# An antibody Fv against a Paenibacillus CDI immunity protein

## The starting design and how it sat

The starting design was an antibody Fv directed at a CDI immunity protein domain-containing protein from Paenibacillus. All structures and binding effects described here were computed, and none was measured.

Target sequence: MDYDNEKNRKMVLSYYKVLGDDRFLTILDSYSKAEGYGVEAVWCVFAHEFKSWEEDYFGDTGVIYFFDYPIVPEEESVILDNEVFIKYLKEASAEYLTRHPDQLATVEDYIIRIEKEFVSN

Starting design: VH: QVQLVQSGAEVKKPGASVKVSCKASGYYFRHYSAHWVRQAPGQGLEWMGRISGILGLLKYAPRLQDRVTMTRDTSTSTVYMELSSLRSEDTAVYYCARSPQREPPGEYWGQGTTVTVSS VL: DVVMTQSPLSLPVTLGQPASISCKSSQSVLNSEGINFLNWFQQRPGQSPRRLIYEASNRDSGVPDRFSGSGSGTDFTLKISRVEAEDVGVYYCMQHKYDPYTFGQGTRLEIK

Here is the predicted structure of the unmutated complex.
């Protein structure tokens, strides 16, 4: 139950790096609609997208990132709770903004909306 | 196009093992569970087990669980079924099939692999 | 194991006439959300099975509308409104609510 660790962080940040800056705002838009995003061998899917009787159901909350060849040598998956998901998303957003400072207002608006979707209270 | 292409026919002696492969194409492999189903000559269908798409979770039919091993290689989009300690009653056509994670299972099947166990 | 019992096991039908196949399960395959974990498959001579109906009543993509499924809980029916020559084969029901998944014995449909 320790979702926040260096292995998970590196794998999740690599998701954003592999998909690239030209997809970053599209990813944020999907997250703001509570939808995952992926291309080919790199995917993000939220827990609520699974029904409780489906084979890969992993709980009611959280997110799974999964990766295949050629992104990784052998299949990998990373499960996070919502808090760690937001933490790593903010780290990826900060890196994106060093390269795209003109997108600050847009990214901040998305982060607020995504926090509303995934953080209780 | 979705395709599930299985390895060729096998002839085995009692007590041996067989490993059948099922190569998937035309879809993202990890979005679907894979199933193995067999059919003895002139008989109906018997479900052998499944491996889930994302997490690779296994479930085997209790009758076979001591002899069957299902694996996959996501780098080649291939599912494997290995059956050990073969007996003559294991003579059958072995099918792989997929099921959607978010849709009901079983919509596409491989062409089948004939396994013959004889002395 | 949940036992799936089909009747009839052999079904000769005149072209253009309806056909009906019954499938009964030894336990209910209906879940608390109202989903019947019951599929119908067709196996033409010399071919792999193909799914026709899922969740008892939903046709798969590309399945002609002359095929329909009905029923709930323990009693299910597959109907073909007007049998065509290409419908020859063996039809199986399958439950997937309980492990292991289990099939009915099969119903062989033949043209008279």
């Amino acid at each position: 139950m320790d979702y926040d660790n260096e292995k998970n962080r590196k794998m999740v940040l690599s998701y954003y790096k592999v998909l690239g800056d030209d997809r970053f705002l599209t990813i944020l838009d999907s997250y703001s609609k509570a939808e995952g995003y992926g291309v080919e061998a790199v995917w993000c899917v939220f827990a609520h997208e699974f029904k409780s009787w489906e084979e890969d159901y992993f709980g009611d909350t959280g997110v799974i990132y999964f990766f295949d060849y050629p992104i990784v040598p052998e299949e990998e998956s990373v499960i996070l709770d919502n808090e760690v998901f937001i933490k790593y998303l903010k780290e990826a957003s900060a890196e994106y903004l060093t390269r795209h400072p003109d997108q600050l207002a847009t990214v901040e608006d998305y982060i607020i909306r995504i926090e509303k979707e995934f953080v209780s209270n | 196009q979705v395709q599930l292409v299985q390895s060729g026919a096998e002839v085995k002696k009692p007590g041996a093992s067989v490993k059948v492969s099922c190569k998937a194409s035309g879809y993202y492999f990890r979005h679907y569970s894979a199933h193995w189903v067999r059919q003895a000559p002139g008989q109906g269908l018997e479900w052998m087990g499944r491996i889930s798409g994302i997490l690779g979770l296994l479930k085997y039919a209790p009758r076979l669980q001591d002899r069957v091993t299902m694996t996959r290689d996501t780098s080649t989009s291939t599912v494997y079924m290995e059956l050990s300690s073969l007996r003559s009653e294991d003579t059958a056509v072995y099918y792989c099939a997929r099921s959607p994670q978010r849709e009901p299972p079983g919509e596409y099947w491989g062409q089948g692999t004939t396994v013959t166990v004889s002395s | 194991d949940v036992v799936m019992t089909q009747s009839p096991l052999s079904l000769p039908v005149t072209l253009g006439q309806p056909a009906s196949i019954s499938c009964k399960s030894s336990q209910s395959v209906l879940n608390s959300e109202g989903i019947n974990f019951l599929n119908w498959f067709q196996q033409r001579p010399g071919q792999s099975p193909r799914r026709l109906i899922y969740e008892a009543s939903n046709r798969d993509s590309g399945v002609p509308d002359r095929f329909s499924g009905s029923g709930s809980g323990t009693d299910f029916t597959l109907k073909i409104s007007r049998v065509e020559a290409e419908d020859v084969g063996v039809y199986y029901c399958m439950q997937h609510k309980y492990d292991p998944y289990t099939f009915g014995q099969g119903t062989r449909l033949e043209i008279k």

Residues are numbered sequentially along each chain, without an antibody numbering scheme, and binder residues are marked heavy or light.

The Fv sat on a surface of strands and loops rich in aromatic and acidic residues. In CDR-H1, heavy Tyr28 and His31 lay against target Trp43, while heavy Arg30 rested on target Phe66 and formed salt bridges with target Asp68 and Glu75. CDR-H2 gathered around target Asp56, hydrogen bonding to it through heavy Ser52 and the backbone of heavy Gly53, Ile54 and Leu55. CDR-H3 reached target Glu49, Phe50, Glu54 and Asp56, and the heavy framework met target Asp68, Tyr69 and Glu75. Light Ile35 and Phe37 leaned on target Trp53.

## CDR-H2 and CDR-H1 along the acidic loop and strands

Heavy G56T was predicted to be very harmful, and the starting design remained the reference. Heavy Gly56, in CDR-H2, had only grazed target Asp56, yet with threonine there the Fv could not be placed reliably. So faint a contact does not explain the loss. A branched side chain may have crowded the neighbouring turn, whose backbone held the aspartate.

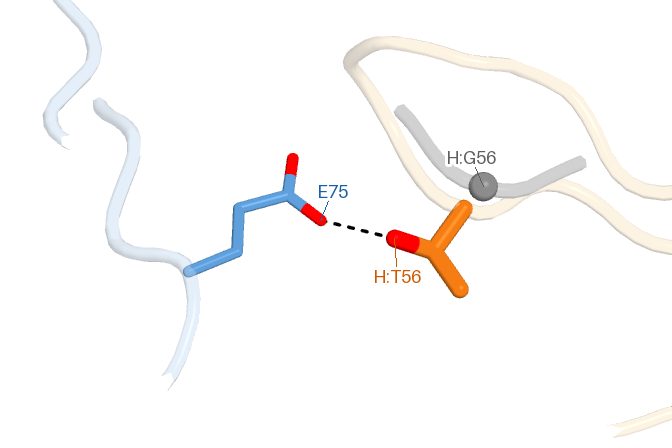
Heavy G56T with target Glu75, showing the old side chain in gray, the new one in orange and the target in blue. The close-ups each come from a single predicted structure, whose polar contacts are dashed; a bond that most other predictions lack is treated as absent in the text.

The CDR-H1 mutation heavy H31F was predicted to be helpful, and this variant became the reference. Histidine had packed against target Trp43 and Phe66, and phenylalanine kept the same partners. The gain probably came from the quality of that packing, since a larger, nonpolar ring suits an aromatic patch and has no nitrogens to strip of water.

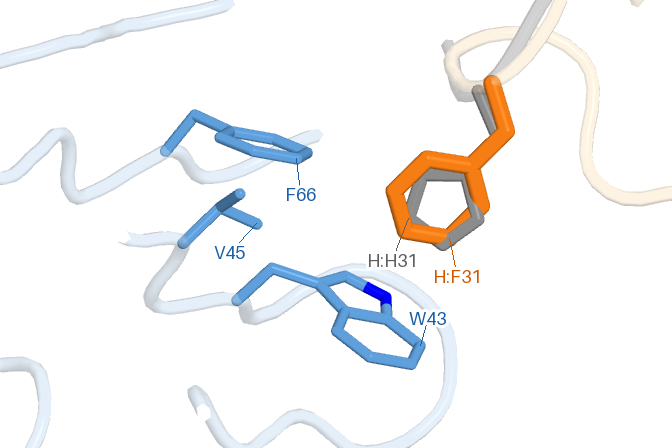
Heavy H31F beside target Trp43, Val45 and Phe66.

## Around target Phe50 and Trp53

Light E33D was predicted to be harmless but brought no gain, so it was not kept. The CDR-L1 glutamate had brushed target Lys51 and Trp53, whereas the shorter aspartate made no lasting contact. Elsewhere, heavy Arg102 gained a salt bridge to target Glu49. With the negative charge preserved, the reach of this side chain seemed to matter little.

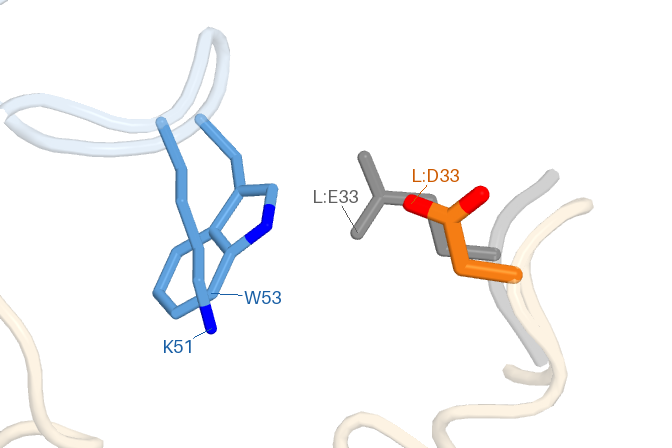
Light E33D with target Lys51 and Trp53.

Heavy I54Y was predicted to be harmful and was set aside. In CDR-H2, isoleucine had packed against target Phe50, Asp56 and Phe66. Tyrosine retained those contacts and the backbone hydrogen bond to target Asp56, and also reached target Val45. Although heavy Arg30 and Leu55 picked up contacts elsewhere, heavy Leu55 stopped packing against target Asp56, and heavy Gln101 lost both its packing on target Phe50 and its hydrogen bond to target Asp56. The larger ring apparently fitted at its neighbours' expense.

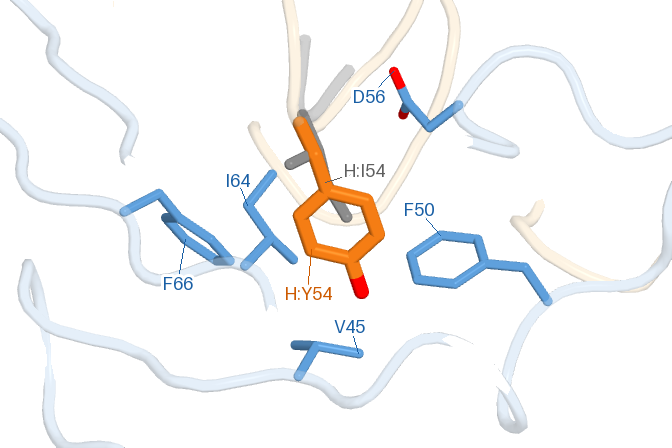
Heavy I54Y among target Val45, Phe50, Asp56, Ile64 and Phe66.

In CDR-H3, heavy R102H was predicted to be helpful, making heavy H31F/R102H the reference. Arginine had lain against target Glu54 and bonded to it through its own backbone. Histidine kept both interactions, added a side-chain hydrogen bond to that glutamate, bonded to the backbone of target Glu49, and packed against target Glu49 and Phe50. Heavy Tyr28 also gained packing on target Asp68, while heavy Gln101 lost its packing on target Asp56. Despite the acidic surroundings, a compact ring able to form hydrogen bonds seemed to suit this site better than a long, flexible cation.

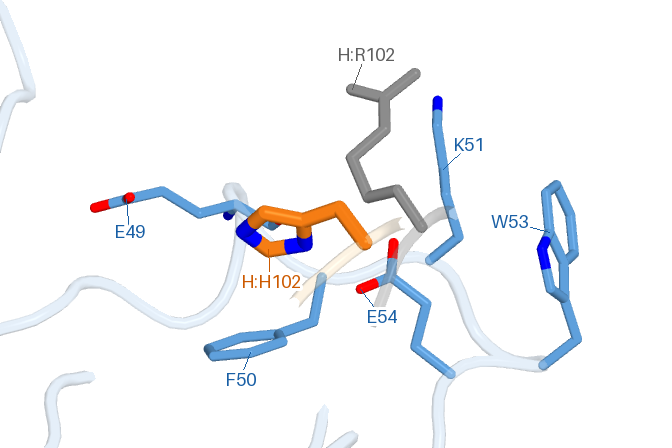
Heavy R102H with target Glu49, Phe50, Lys51, Trp53 and Glu54.

Light N31L was predicted to be strongly harmful, leaving the reference unchanged. This CDR-L1 asparagine had made only glancing contact with target Trp53, and the leucine variant gave no dependable binding pose. The contacts offered no explanation, though the polar amide may have helped shape its own loop in a way leucine could not.

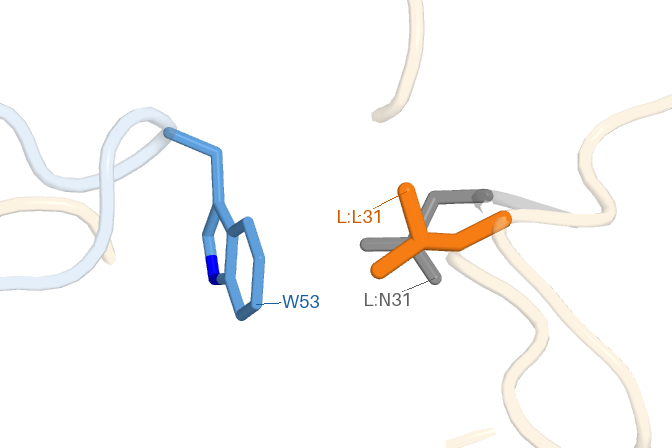
Light N31L near target Trp53, with the variant laid onto the reference pose.

Further along that loop, light I35P was predicted to be harmless, with no advantage over the reference, and isoleucine stayed. Proline gave up most of the isoleucine's packing against target Trp53, but light Asn31 now packed on the tryptophan. That exchange may have offset the loss.

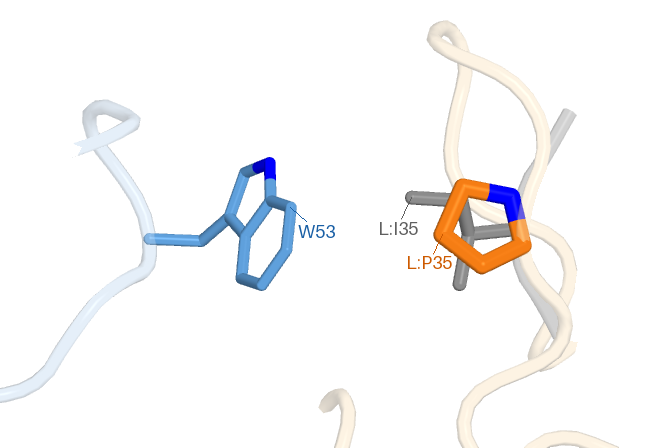
Light I35P beside target Trp53.

Heavy H102N was predicted to be very harmful, so histidine was retained. Asparagine still touched target Glu54, but it lost the hydrogen bonds to that residue and to the backbone of target Glu49, along with the packing on target Glu49 and Phe50. Heavy Tyr28 also stopped packing against target Asp68. Taken with the arginine result, this suggested that neither polarity nor positive charge could match a ring that filled the space while orienting its polar atoms.

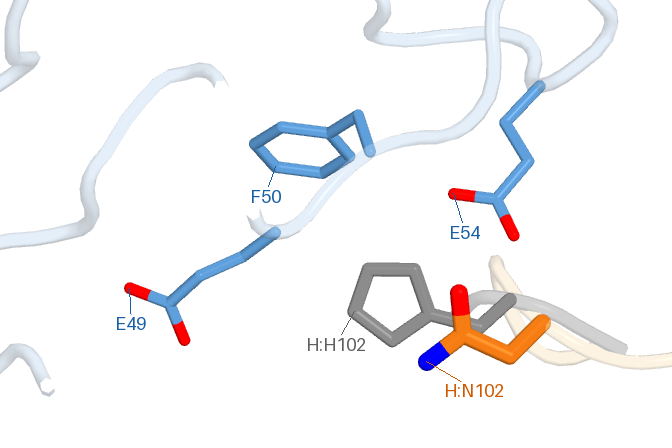
Heavy H102N with target Glu49, Phe50 and Glu54.

Light E33M was predicted to be highly harmful and was dropped. In the current reference, light Glu33 packed against target Trp53; with methionine, no trustworthy pose emerged. Aspartate had been tolerated in an earlier reference without steady contact, so charge or polarity probably mattered more here than packing. Attraction to nearby target Lys51 was one possible reason, although no salt bridge to it was seen.

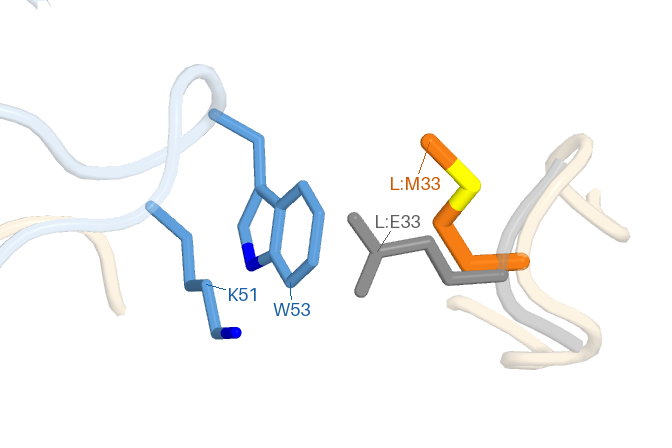
Light E33M near target Lys51 and Trp53, with the variant superimposed on the reference pose.

## The heavy loops at target Trp43, Asp56 and Phe66

Heavy G56A was predicted to be harmless, performing about as well as the reference, and was not carried forward. Alanine, like glycine, only skimmed target Asp56. The position therefore seemed able to take a methyl group, which pointed to size or branching as the likelier problem with threonine.

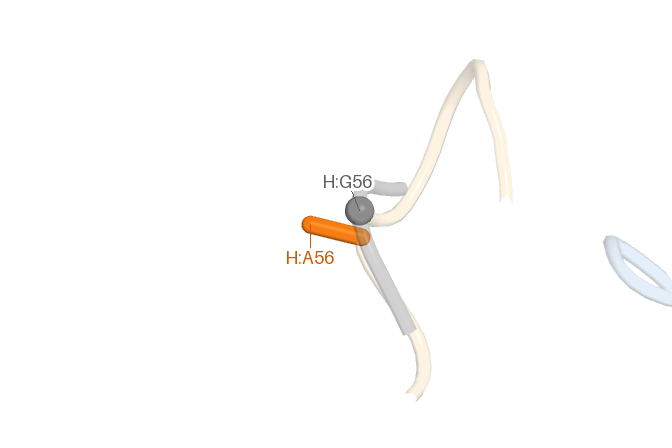
Heavy G56A, with no target residue close enough to be drawn.

In CDR-H1, heavy Y28V was predicted to be harmful, and tyrosine was kept. Its ring had spread across target Ala41, Trp43, Phe66 and Asp68, and it had hydrogen bonded to the aspartate. Valine managed only a faint touch on target Trp43, and new packing of heavy Phe31 against target Val45 did not compensate. Valine presumably lacked both the reach to cover this patch and a hydroxyl for its acidic edge.

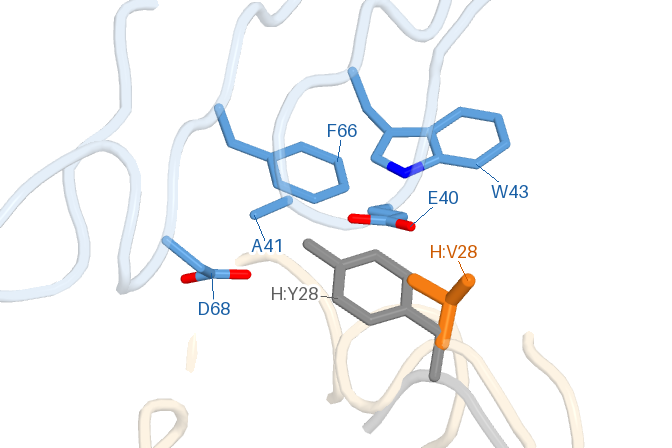
Heavy Y28V with target Glu40, Ala41, Trp43, Phe66 and Asp68.

Heavy F31V was also predicted to be harmful and was not adopted. Phenylalanine had rested against target Trp43 and Phe66, whereas valine scarcely reached the latter. Heavy Tyr28 gained a contact with target Glu40. Since histidine and phenylalanine had each engaged both target rings, hydrophobicity alone appeared insufficient, and the best of the residues tried was both nonpolar and aromatic.

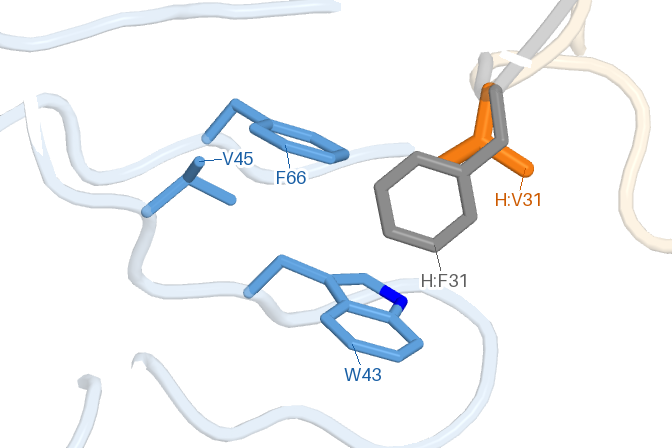
Heavy F31V beside target Trp43, Val45 and Phe66.

The CDR-H2 mutation heavy S52N was predicted to be severely harmful, and the reference stood. Serine had packed against target Glu55 and hydrogen bonded to target Asp56. Asparagine bonded to the backbone of target Glu55 instead, and the pose shifted. Heavy Leu55 lost its packing and backbone hydrogen bond at target Asp56, and heavy His102 lost its bond to the backbone of target Glu49. The small hydroxyl probably fitted a tight network that a longer amide could not join without displacing other loops.

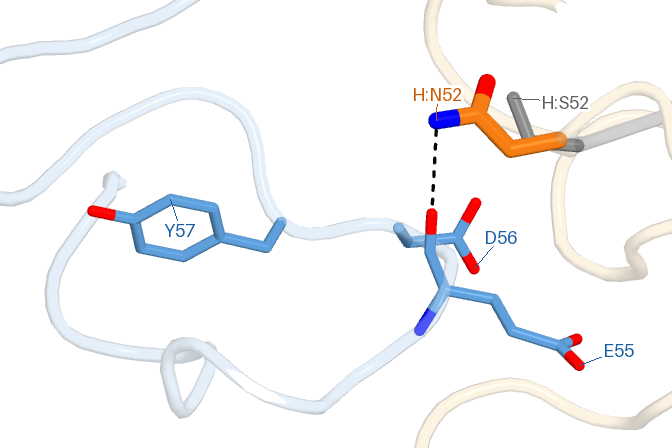
Heavy S52N with target Glu55, Asp56 and Tyr57.

Heavy I54F was predicted to be very harmful, so isoleucine remained. Phenylalanine preserved the packing on target Phe50, Asp56 and Phe66 and the backbone hydrogen bond to the aspartate. The changes appeared in CDR-H1, where heavy Tyr28 lost its packing on target Ala41, Phe66 and Asp68 and bonded to the backbone of target Glu40. Both aromatic replacements had thus kept their local contacts while disturbing others, suggesting a space too tight for a ring.

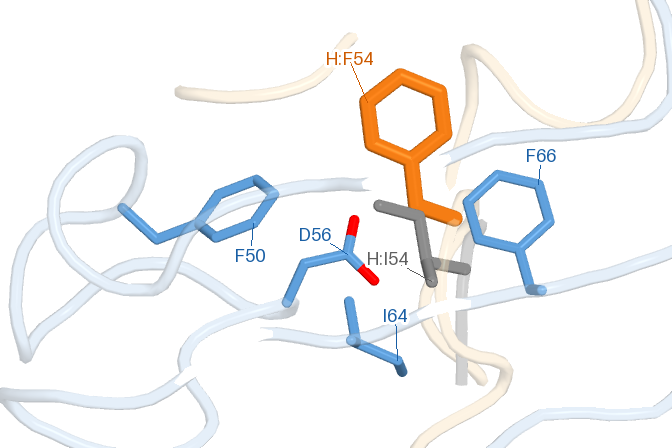
Heavy I54F among target Phe50, Asp56, Ile64 and Phe66.

Heavy R30V was predicted to be strongly harmful and was discarded. This CDR-H1 arginine had packed against target Phe66 and Asp68, hydrogen bonded to the backbone of target Phe67, and formed salt bridges with target Asp68 and Glu75. The valine variant could not be positioned with confidence. A short, uncharged side chain could supply none of those polar interactions, so the mutation probably removed an anchor.

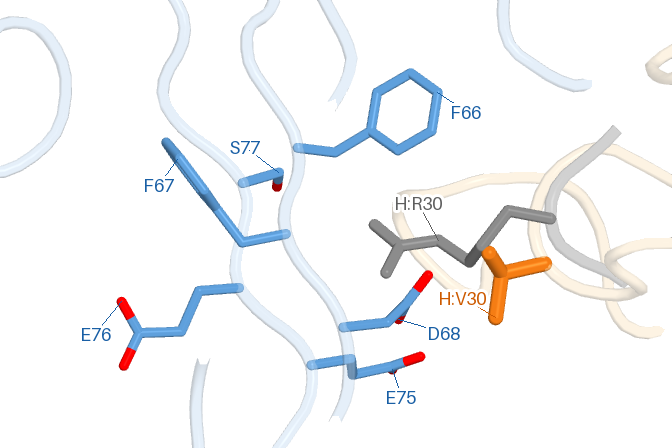
Heavy R30V laid onto the reference pose, with target Phe66, Phe67, Asp68, Glu75, Glu76 and Ser77.

## CDR-L1 against target Trp53

Light F37L was predicted to be harmful, and phenylalanine was retained. Both side chains packed against target Trp53, but with leucine present, light Glu33 no longer did. Heavy Tyr28 also lost its hydrogen bond to target Asp68, and heavy Leu55 its packing on target Asp56. New contacts from heavy Arg30 to target Glu75, and from heavy Ser33 and His35 to target Glu55, did not make up the difference. The flat ring may have seated the tryptophan, and with it the whole interface, more favourably.

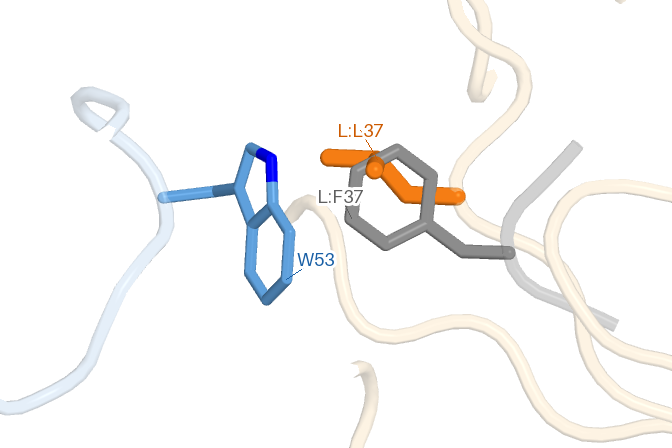
Light F37L beside target Trp53.

## The whole interface

The best design overall was heavy H31F/R102H, with the light chain unchanged. Together these mutations were predicted to be very helpful relative to the start, although confidence in the modelled interface was only moderate.

Final design: VH: QVQLVQSGAEVKKPGASVKVSCKASGYYFRFYSAHWVRQAPGQGLEWMGRISGILGLLKYAPRLQDRVTMTRDTSTSTVYMELSSLRSEDTAVYYCARSPQHEPPGEYWGQGTTVTVSS VL: DVVMTQSPLSLPVTLGQPASISCKSSQSVLNSEGINFLNWFQQRPGQSPRRLIYEASNRDSGVPDRFSGSGSGTDFTLKISRVEAEDVGVYYCMQHKYDPYTFGQGTRLEIK

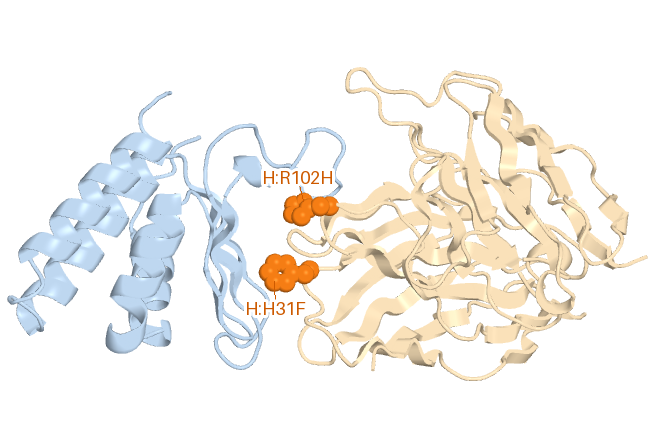
The final complex, with the target in pale blue, the binder in pale orange and the side chains of heavy H31F/R102H as orange spheres.

The predictions favoured a binder whose heavy chain carried most of the interface, meeting the target's aromatic residues with rings and its acids with well-placed polar groups. Over target Trp43 and Phe66, that meant tyrosine at heavy 28 and phenylalanine at heavy 31, with arginine at heavy 30 bridging target Asp68 and Glu75. Around target Asp56, they favoured a compact CDR-H2, with serine at heavy 52, isoleucine at heavy 54, and glycine or alanine at heavy 56. Histidine at heavy 102 best matched target Glu49, Phe50 and Glu54. Beside target Trp53, the preference was for phenylalanine at light 37, asparagine at light 31 and an acidic residue at light 33, while light 35 accepted isoleucine or proline.

The predictions argued against trimming the CDR-H1 contacts to valine, enlarging CDR-H2 with asparagine at heavy 52, a ring at heavy 54 or threonine at heavy 56, and giving up the rings at heavy 102 and light 37. They also disfavoured making the polar CDR-L1 residues hydrophobic, even where those residues made little contact with the target.